A lysine in a surface loop of the target, the protein with UniProt accession F1RD40, sits among the tryptophans and acidic side chains of an antibody Fv. Around it lie more lysines, several acidic residues and a valine.

Target sequence: FNISVQSGYEAISQELCVVTCLKDLTSVVDIKTSSRPAMIGSLTDGSTETFWESGDEDKNKTKSITISCVKGINASYVSVHVDNSRDIGNKVTSMIFLCGKAVEDLCRIKQIDLDSRHMGWVTSELPGGDHHVIKIELKGPENTLRVRQVKVLGWKEGESIKIAGQISASVAQQKNCEA

Starting antibody: VH: QVQLVQSGAEVKKPGASVKVSCKASGYTFTDYDINWVRQATGQGLEWMGWMNPYEGDTYYAQKFQGRVTMTRNTSISTAYMELSSLRSEDTAVYYCAREGWDYNYFDYWGQGTTVTVSS VL: QSVLTQPPSVSAAPGQKVTISCSGSSSNIGDNYVSWYQQLPGTAPKLLIYDNNKRPSGIPDRFSGSKSGTSATLGITGLQTGDEADYYCGTWDSSLSAGYVFGGGTKLTVL

The two are predicted to dock like this:
Amino acid sequence: FNISVQSGYEAISQELCVVTCLKDLTSVVDIKTSSRPAMIGSLTDGSTETFWESGDEDKNKTKSITISCVKGINASYVSVHVDNSRDIGNKVTSMIFLCGKAVEDLCRIKQIDLDSRHMGWVTSELPGGDHHVIKIELKGPENTLRVRQVKVLGWKEGESIKIAGQISASVAQQKNCEA
Amino acid sequence: QVQLVQSGAEVKKPGASVKVSCKASGYTFTDYDINWVRQATGQGLEWMGWMNPYEGDTYYAQKFQGRVTMTRNTSISTAYMELSSLRSEDTAVYYCAREGWDYNYFDYWGQGTTVTVSS
Amino acid sequence: QSVLTQPPSVSAAPGQKVTISCSGSSSNIGDNYVSWYQQLPGTAPKLLIYDNNKRPSGIPDRFSGSKSGTSATLGITGLQTGDEADYYCGTWDSSLSAGYVFGGGTKLTVL
């Protein structure tokens, strides 16, 4: 569980997180990019030195990363790493997070705007329940843009649910841990 | 149910124009690009271009630049392809096809419209 | 003009397996998603595989797709006489005259 992902859990005690770990689900979800799918490995290799760069396959469409979860996989957070300080001609200045049951049935969760020097993770909490598709729409001032990592955190059905439930009731009184 | 229904067969003389219609139903017409693809008898598929119904912008294959115009009428969910200065080699079946949500693949196709160019 | 090369024909007996290749370049198959289309005689093409290896709803799992480098492959197992058709690969080509390209097509005969 890396520190970048935990930044969205500022109030969470590290001791309680050991018991109720959100899992890195990135290797068990399907990730699709709007263009240059040959570069998807750079999003999931655990390195912020590699990147996915959008291509002309996007045409006039909004550039995006789409994550699909199979039955039994429950995504709780999605995090995206960008580096506008290095990616001067490929900046990402806005991200819109959407989710739903299918690609054609997405609802906007939030928009996060980034300054032109942003470097680091951008994290969105996802609503619970029936969402099987997460889409991240990316905007920037240039014709192309770069993303350096994507992470999906959550839980698999039948894992840690009972532990998380017990700890969540206890954590609500403590205010310092969330599973 | 997604459906693309095209206009009927056309017979044209060289130098004329043809306009093929493609009426969409079963989905939100403005959310998906419409592509046009043709196929001469006994030949392969040839992509002609795409049209985005929301803004009406288009992109044409280089071979058809200057001869093809792709348009739409969003109020009746209908796409159009017009090919001008017809020649005998434009004799083909013309298909409209809906592009998948985010990526270049064609998930639903019209039944095809035969255009015959003969003198 | 097709920049994607497919064999003009392939054949196999019912119950057998067959593969259909599609060879391209870094600017098309290498960089972009590949799709496969089935065209039964006298009908419109039908999407068979998208995103290199995904099947739309209603396509049986005996159809499969894969991609390696600048080549893509359609696999068909348990061949049936109803599989006799023309098969086309397709992808975006990011070269100077960017656009969508199809392979020349492969006629599958089930003997």

HC and LC mark the antibody's heavy and light chains, and each chain is numbered sequentially. Every structure and outcome here is a computed prediction, not a laboratory measurement. Each variant is compared with the template, the best design so far, which at first is the starting antibody.

## Variant 1: HC 55 and 100

With HC Glu55Ser/Gly100Arg, the modelled complex seems about as tightly bound. Position 55 in CDR-H2 has no steady target partner either way. In CDR-H3, the glycine only grazes target Lys61, whereas the arginine makes a backbone hydrogen bond to it and rests against target Val103. Meanwhile HC Tyr103 loses contacts with target Thr33 and Ser34, so gains and losses may cancel. The template stays.

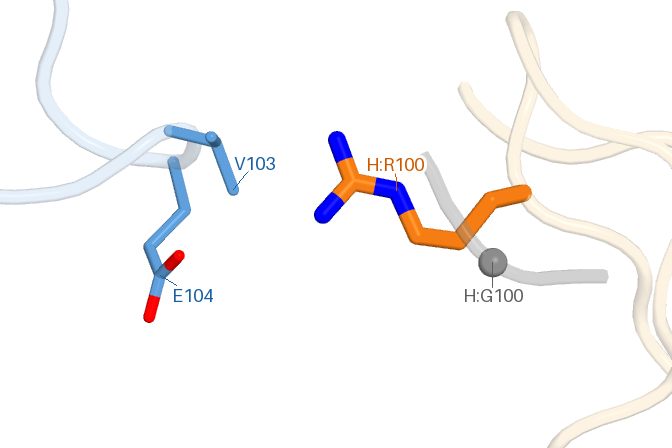
HC Gly100Arg, with the old side chain in gray, the new in orange, and target Val103 and Glu104 in blue. Only one of the repeated predictions is pictured each time, with dashes for its possible hydrogen bonds; a bond that most other predictions lack is treated as absent in the text.

## Variant 2: HC 31 and 55, LC 94

Here the variant is HC Asp31Glu/Glu55Ser with LC Ser94Asn, and its predicted binding is far weaker than the template's. No reliable pose emerges. Of the replaced residues, only LC Ser94 in CDR-L3 has a steady contact, a hydrogen bond to target Asp56. The longer asparagine may fit that spot poorly, but its effect is not isolated.

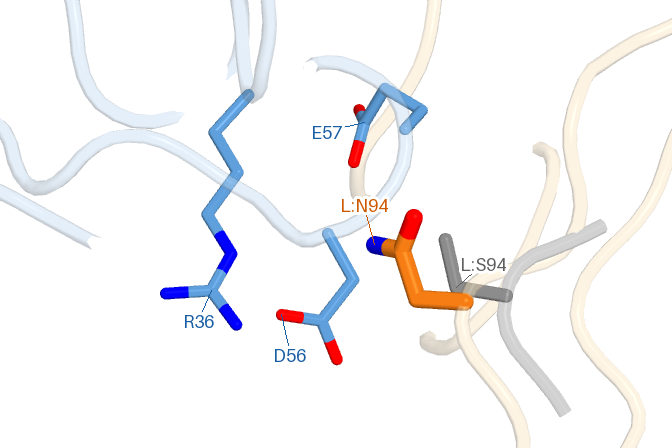
LC Ser94Asn with target Arg36, Asp56 and Glu57.

## Variant 3: HC 55, LC 99

HC Glu55Ser with LC Gly99His is predicted to strongly disfavor complex formation. Neither original residue steadily touches the target, and the variant's placement is uncertain, so contacts offer no explanation. Since variant 1 tolerates the serine, one possibility is that CDR-L3 needs glycine's small size or backbone freedom.

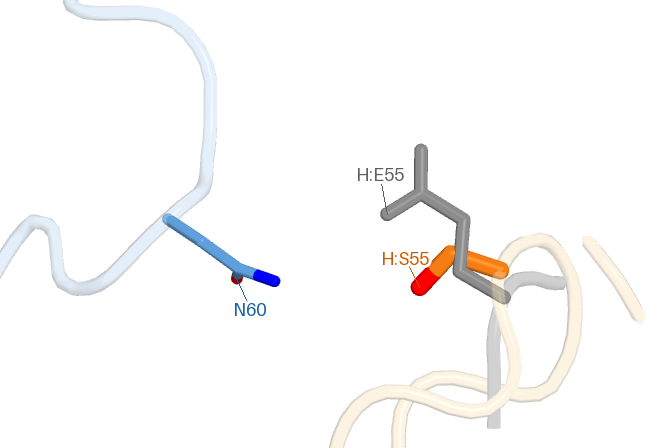
HC Glu55Ser with target Asn60.

## Variant 4: HC 55 and 104

With HC Glu55Ser/Asn104Gln, the modelled complex seems more loosely bound. In the template, HC Asn104 in CDR-H3 hydrogen-bonds to target Lys59 and the backbone of target Glu57. Glutamine carries the same amide one carbon farther out, which could spoil that geometry, though there is no dependable pose to check.

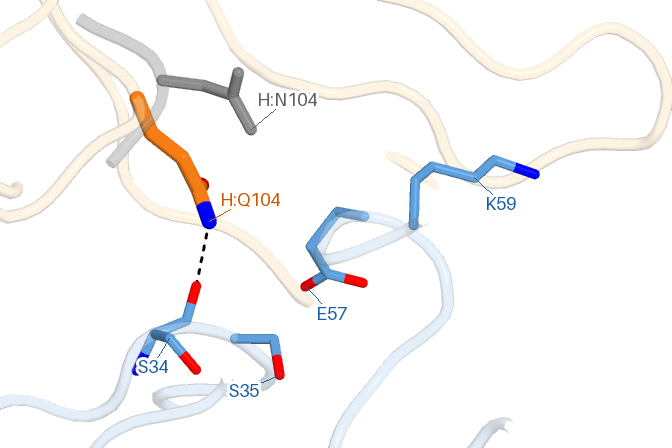
HC Asn104Gln with target Ser34, Ser35, Glu57 and Lys59.

## Variant 5: HC 55, LC 31

Next comes HC Glu55Thr with LC Asp31Glu, whose predicted binding is stronger than the template's. LC Asp31 in CDR-L1 only brushes target Arg36, Pro37 and Ala38. The longer glutamate reaches Arg36 for a salt bridge, although it also nears the like charge of target Asp56. Elsewhere, HC Asp102 shifts its salt bridge from target Lys135 to Lys32.

The extra reach may help, but the threonine, despite making no steady contact, cannot be ruled out. Both swaps enter the template.

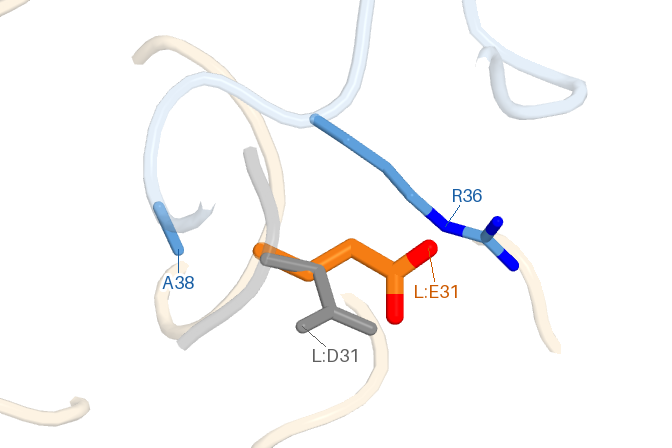
LC Asp31Glu with target Arg36 and Ala38.

## Variant 6: HC 104, LC 32 and 54

HC Asn104Trp with LC Asn32Met/Lys54Glu is expected to greatly hinder complex formation. Both asparagines lie against target Glu57 in the template, and LC Lys54 in CDR-L2 forms a salt bridge with target Asp30. The variant has no trustworthy pose. Facing Asp30 with another acid and crowding a polar spot with larger hydrophobic groups are both plausible causes.

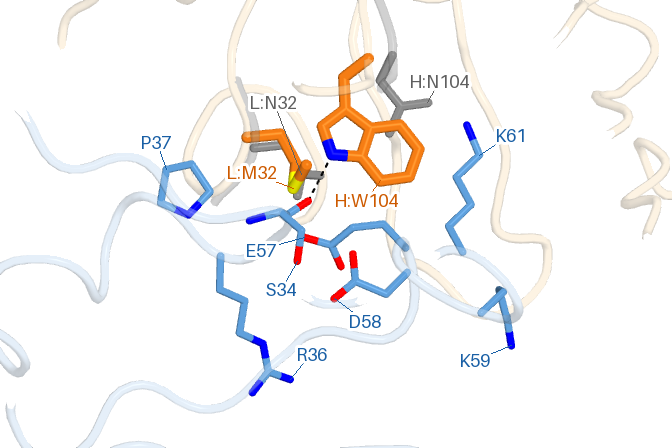
HC Asn104Trp and LC Asn32Met with target residues including Arg36, Glu57, Lys59 and Lys61.

## Variant 7: HC 55, LC 31 and 96

With HC Thr55Ser and LC Glu31Asp/Leu96Tyr, the computed complex seems about as tightly bound. Returning to aspartate gives up the salt bridge to target Arg36 but also eases the closeness to target Asp56. The other two positions make no steady contact before or after. The bridge therefore looks dispensable in this combination, and the template is unchanged.

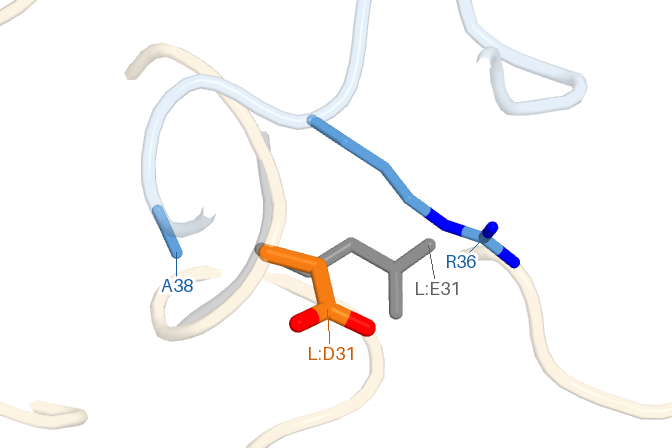
LC Glu31Asp with target Arg36 and Ala38.

## Variant 8: HC 55 and 59, LC 31

For HC Thr55Ser/Tyr59Trp with LC Glu31Asp, predicted binding is stronger than the template's. The bridge to target Arg36 disappears again, and neither CDR-H2 position holds the target steadily, so contacts do not explain the gain. Comparison with variant 7 hints at the tryptophan, but those variants also differ at LC 96. All three swaps are carried forward.

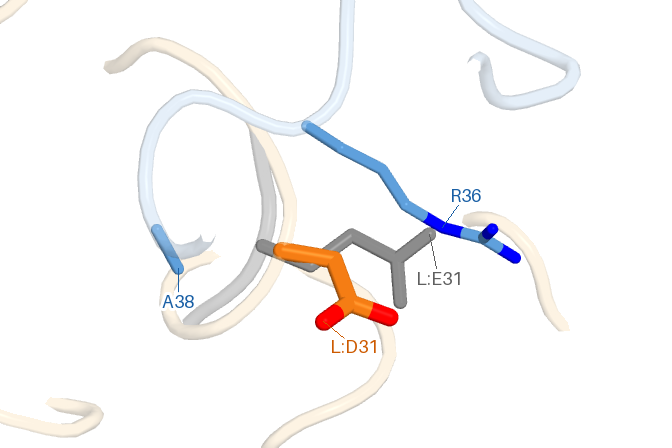
LC Glu31Asp shown beside target Arg36 and Ala38.

## Variant 9: HC 59, 105 and 108

HC Trp59Tyr/Tyr105Ala/Tyr108Ile is predicted to favor complex formation. None of these positions has a lasting target contact before or after. Nearby, HC Asn104 gains a hydrogen bond to target Lys61 as HC Asp33 loses its salt bridge to that lysine, and LC Tyr33 settles against target Glu57. Removing two rings from CDR-H3 may let the loop sit differently. This variant becomes the template.

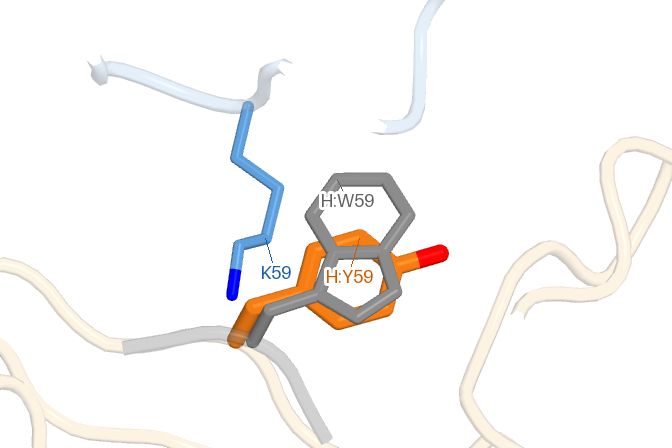
HC Trp59Tyr with target Lys59.

## Variant 10: HC 105 and 108

With HC Ala105His/Ile108Tyr, the modelled complex seems more loosely bound. Neither new side chain steadily engages the target, but their neighbors shift. HC Asp102 trades target Lys135 for Lys32, HC Asn104 loses its bond to target Lys61, and HC Trp101 leaves target Glu104. Bulk at either swapped position may be acting through the loop's shape.

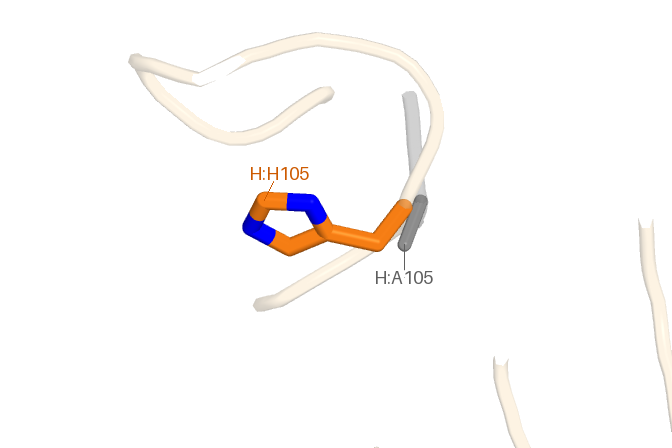
HC Ala105His, with no target residue near enough to draw.

## Variant 11: HC 54, 105 and 108

The variant assessed here is HC Tyr54Asn/Ala105Trp/Ile108Tyr, and its computed binding is far weaker than the template's. The tryptophan merely skims target Lys32, while positions 54 and 108 have no steady partner. HC Asp102 again leaves target Lys135 for Lys32, and HC Asp33 replaces HC Glu99 in pairing with target Lys61. The large ring may distort CDR-H3, though the other swaps could share the blame.

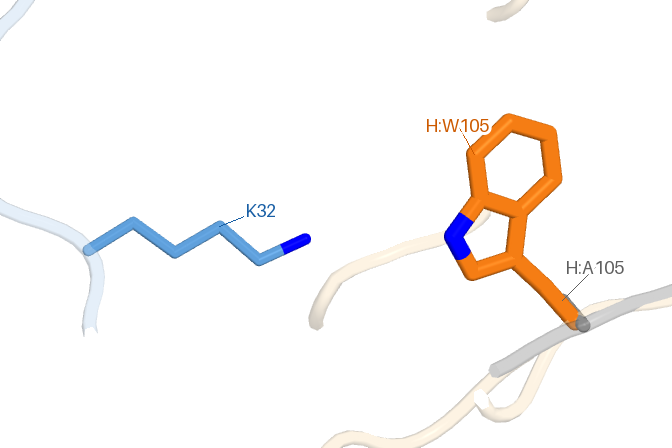
HC Ala105Trp with target Lys32.

## Variant 12: HC 105 and 108

HC Ala105Phe/Ile108Tyr is expected to disfavor complex formation. Phenylalanine adds only a glancing touch on target Lys32. Contacts gained in variant 9 vanish: HC Asn104 with target Lys61, and LC Tyr33 with target Glu57. A nonpolar ring thus fares much like histidine, suggesting a problem of size, although Tyr108 accompanies both.

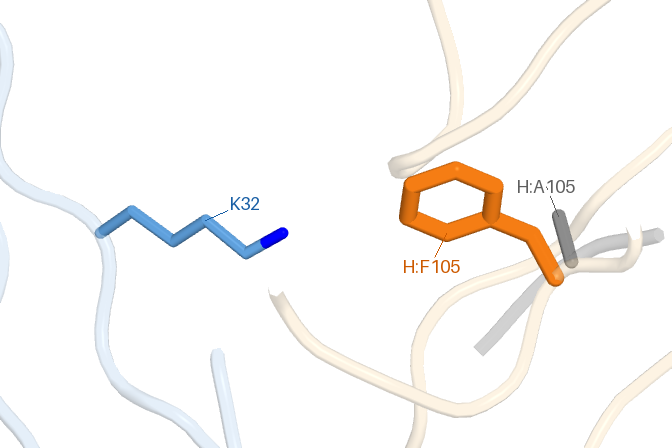
HC Ala105Phe with target Lys32.

## Variant 13: HC 103, 105 and 108

With HC Tyr103Phe/Ala105Tyr/Ile108Tyr, the predicted complex seems much more loosely bound. HC Phe103 leans on target Ser34 and Lys61, where the tyrosine only grazes Lys32 and Lys61. Yet HC Tyr105 scarcely reaches target Lys32, and the links from HC Asp102 to target Lys135 and HC Asn104 to target Lys61 break. Rings at 105 and 108 may again be costly, and the missing hydroxyl at 103 could add to that.

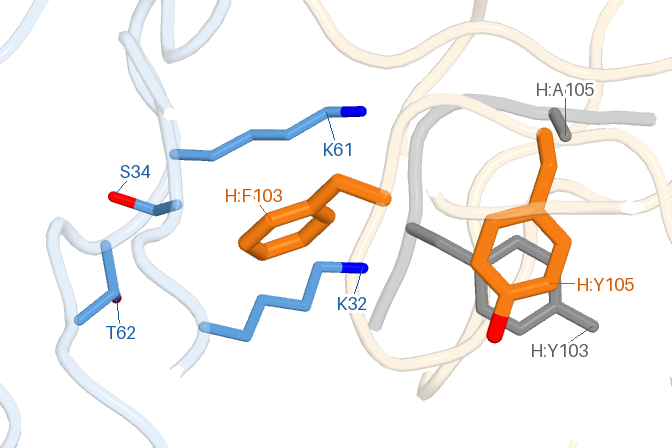
HC Tyr103Phe/Ala105Tyr with target Lys32, Ser34, Lys61 and Thr62.

## Variant 14: HC 101, LC 100

For HC Trp101Phe with LC Tyr100Ile, computed binding is stronger than the template's. The smaller CDR-H3 ring still covers target Val103 and Glu104, while LC 100 in CDR-L3 has no steady contact in either form. Target Lys61 gains a salt bridge with HC Asp33 and packing from HC Trp50. Target Lys59 gains packing from HC Tyr59 but loses its bridge to HC Glu99.

Either swap might improve the fit around these lysines indirectly. Both join the template.

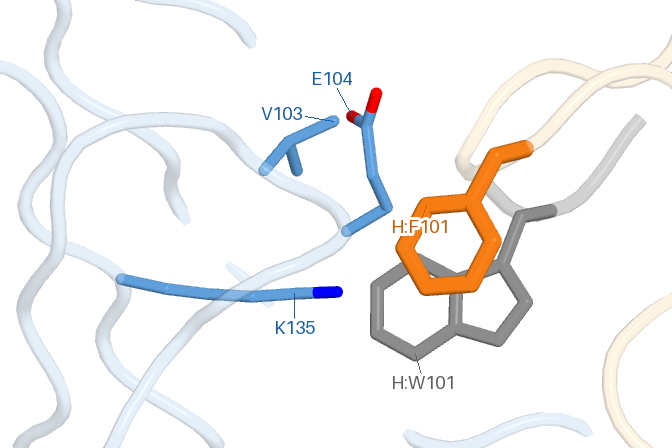
HC Trp101Phe with target Val103, Glu104 and Lys135.

## Variant 15: HC 31, LC 32

HC Asp31Ser with LC Asn32Lys is predicted to leave complex formation about unchanged. HC 31 in CDR-H1 remains without a steady partner. LC Asn32 lightly touches target Pro37 and Glu57, whereas lysine forms salt bridges with target Asp56 and Glu57. However, it also approaches the positive target Arg36, and HC Asn104 lets go of Glu57, which may offset the benefit. Neither swap is kept.

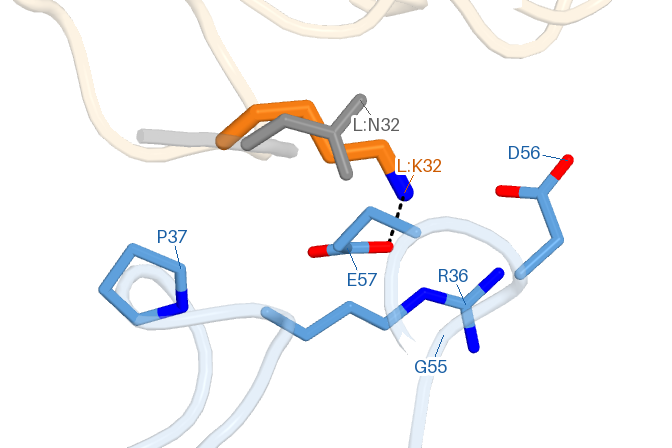
LC Asn32Lys with target Arg36, Pro37, Asp56 and Glu57.

## Variant 16: LC 32

With LC Asn32Lys alone, the modelled complex seems about as tightly bound. The same salt bridges form, the same like charge is close, and HC Asn104 again loses target Glu57. Even an added bridge from LC Asp31 to target Arg36 brings no net gain, perhaps because charged groups must shed water to pair. The template stands.

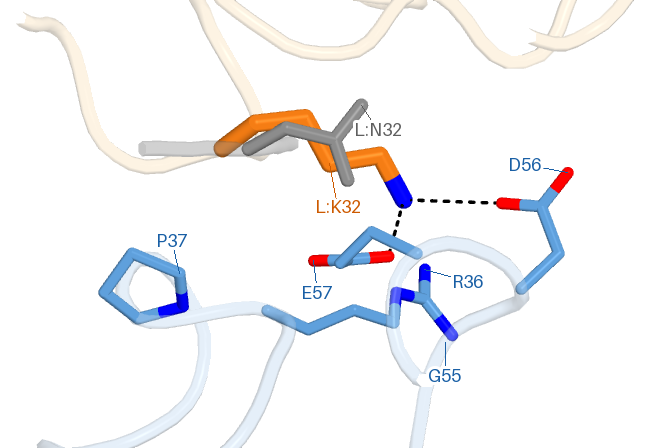
LC Asn32Lys beside target Arg36, Pro37, Gly55, Asp56 and Glu57.

## Variant 17: HC 50, LC 92

This variant is HC Trp50Glu with LC Trp92His, and its predicted binding is far weaker than the template's. HC Trp50 in CDR-H2 lies against target Lys59 and Lys61, and glutamate forms salt bridges with both. LC Trp92 in CDR-L3 hydrogen-bonds to target Asp56 and covers Asp56, Glu57 and Lys59, whereas histidine keeps only the Glu57 contact.

Tryptophan offers a broad face to a lysine's hydrocarbon stem, and the new charge pairs apparently cannot make up for losing both rings. Which loss matters more is unresolved.

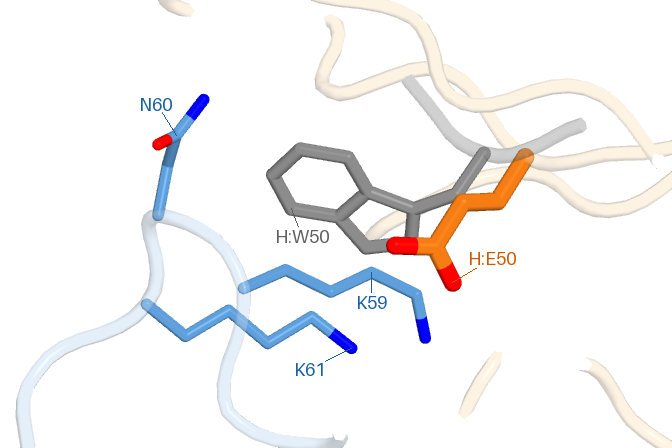
HC Trp50Glu with target Lys59, Asn60 and Lys61.

## Variant 18: HC 35 and 104, LC 32

HC Asn35His/Asn104Pro with LC Asn32Lys is expected to leave complex formation roughly unaffected. HC His35 in CDR-H1 just reaches target Lys59, where asparagine has no steady contact. Proline gives up the hydrogen bonds of HC Asn104 to target Glu57 and Lys61, while LC Lys32 pairs with target Asp56 and Glu57, possibly compensating. The template is retained.

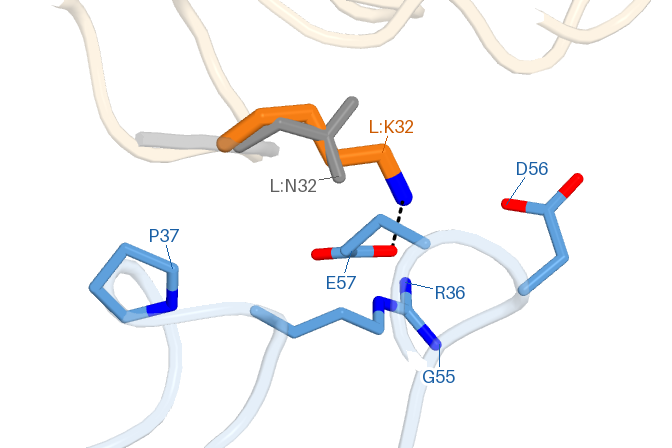
LC Asn32Lys with target residues including Arg36, Asp56 and Glu57.

## Variant 19: HC 35

With HC Asn35His alone, the computed complex seems far more loosely bound. Neither residue contacts the target steadily, yet HC Asp33 switches from target Lys61 to Lys59, HC Trp50 loses Lys61, and HC Tyr59 loses Lys59. The larger histidine may disturb the side chains cradling these lysines. Variant 18 shares these losses without the penalty, so its other swaps appear to compensate.

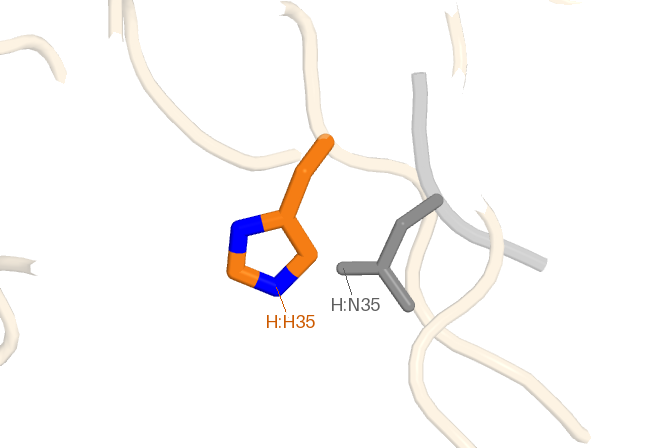
HC Asn35His, with no target residue close enough to show.

## What the target wants

The best design overall is variant 14, with a confidently modelled interface and predicted binding far stronger than the starting antibody's. It carries HC Glu55Ser/Trp101Phe/Tyr105Ala/Tyr108Ile and LC Tyr100Ile.

Final antibody: VH: QVQLVQSGAEVKKPGASVKVSCKASGYTFTDYDINWVRQATGQGLEWMGWMNPYSGDTYYAQKFQGRVTMTRNTSISTAYMELSSLRSEDTAVYYCAREGFDYNAFDIWGQGTTVTVSS VL: QSVLTQPPSVSAAPGQKVTISCSGSSSNIGDNYVSWYQQLPGTAPKLLIYDNNKRPSGIPDRFSGSKSGTSATLGITGLQTGDEADYYCGTWDSSLSAGIVFGGGTKLTVL

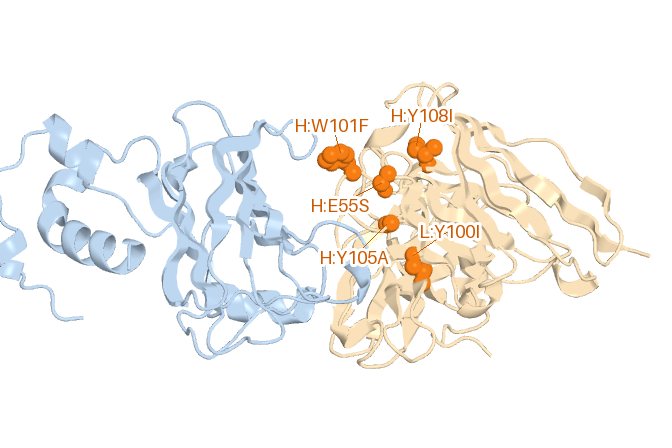
The final complex, with the target in pale blue, the antibody in pale orange, and side chains that differ from the start as orange spheres.

The predictions favor aromatic faces and acids around target Lys59 and Lys61. HC Trp50, HC Tyr59 and LC Trp92 supply the packing, while HC Asp33 and Glu99 pair with Lys61. Target Asp56 and Glu57 take hydrogen bonds from the neutral donors LC Trp92, LC Ser94 and HC Asn104.

Farther out, the favored design matches charges: LC Asp51 with target Lys32, LC Lys54 with target Asp30, and HC Asp102 with target Lys135. The ring of LC Tyr33 covers target Lys32, Ser35 and Pro37, and phenylalanine at HC 101 suffices for target Val103 and Glu104. Away from direct contact, the predictions favor smaller side chains, namely HC Ala105 with Ile108, and LC Ile100 alongside HC Phe101, though none is tested alone.

The clearest swap to avoid is HC Asn35His by itself. The predictions also disfavor combinations that put rings at both HC 105 and 108, replace both HC Trp50 and LC Trp92, enlarge HC Asn104, LC Ser94 or LC Gly99, or reverse the charge of LC Lys54. Extra salt bridges from a lysine at LC 32 bring no predicted gain.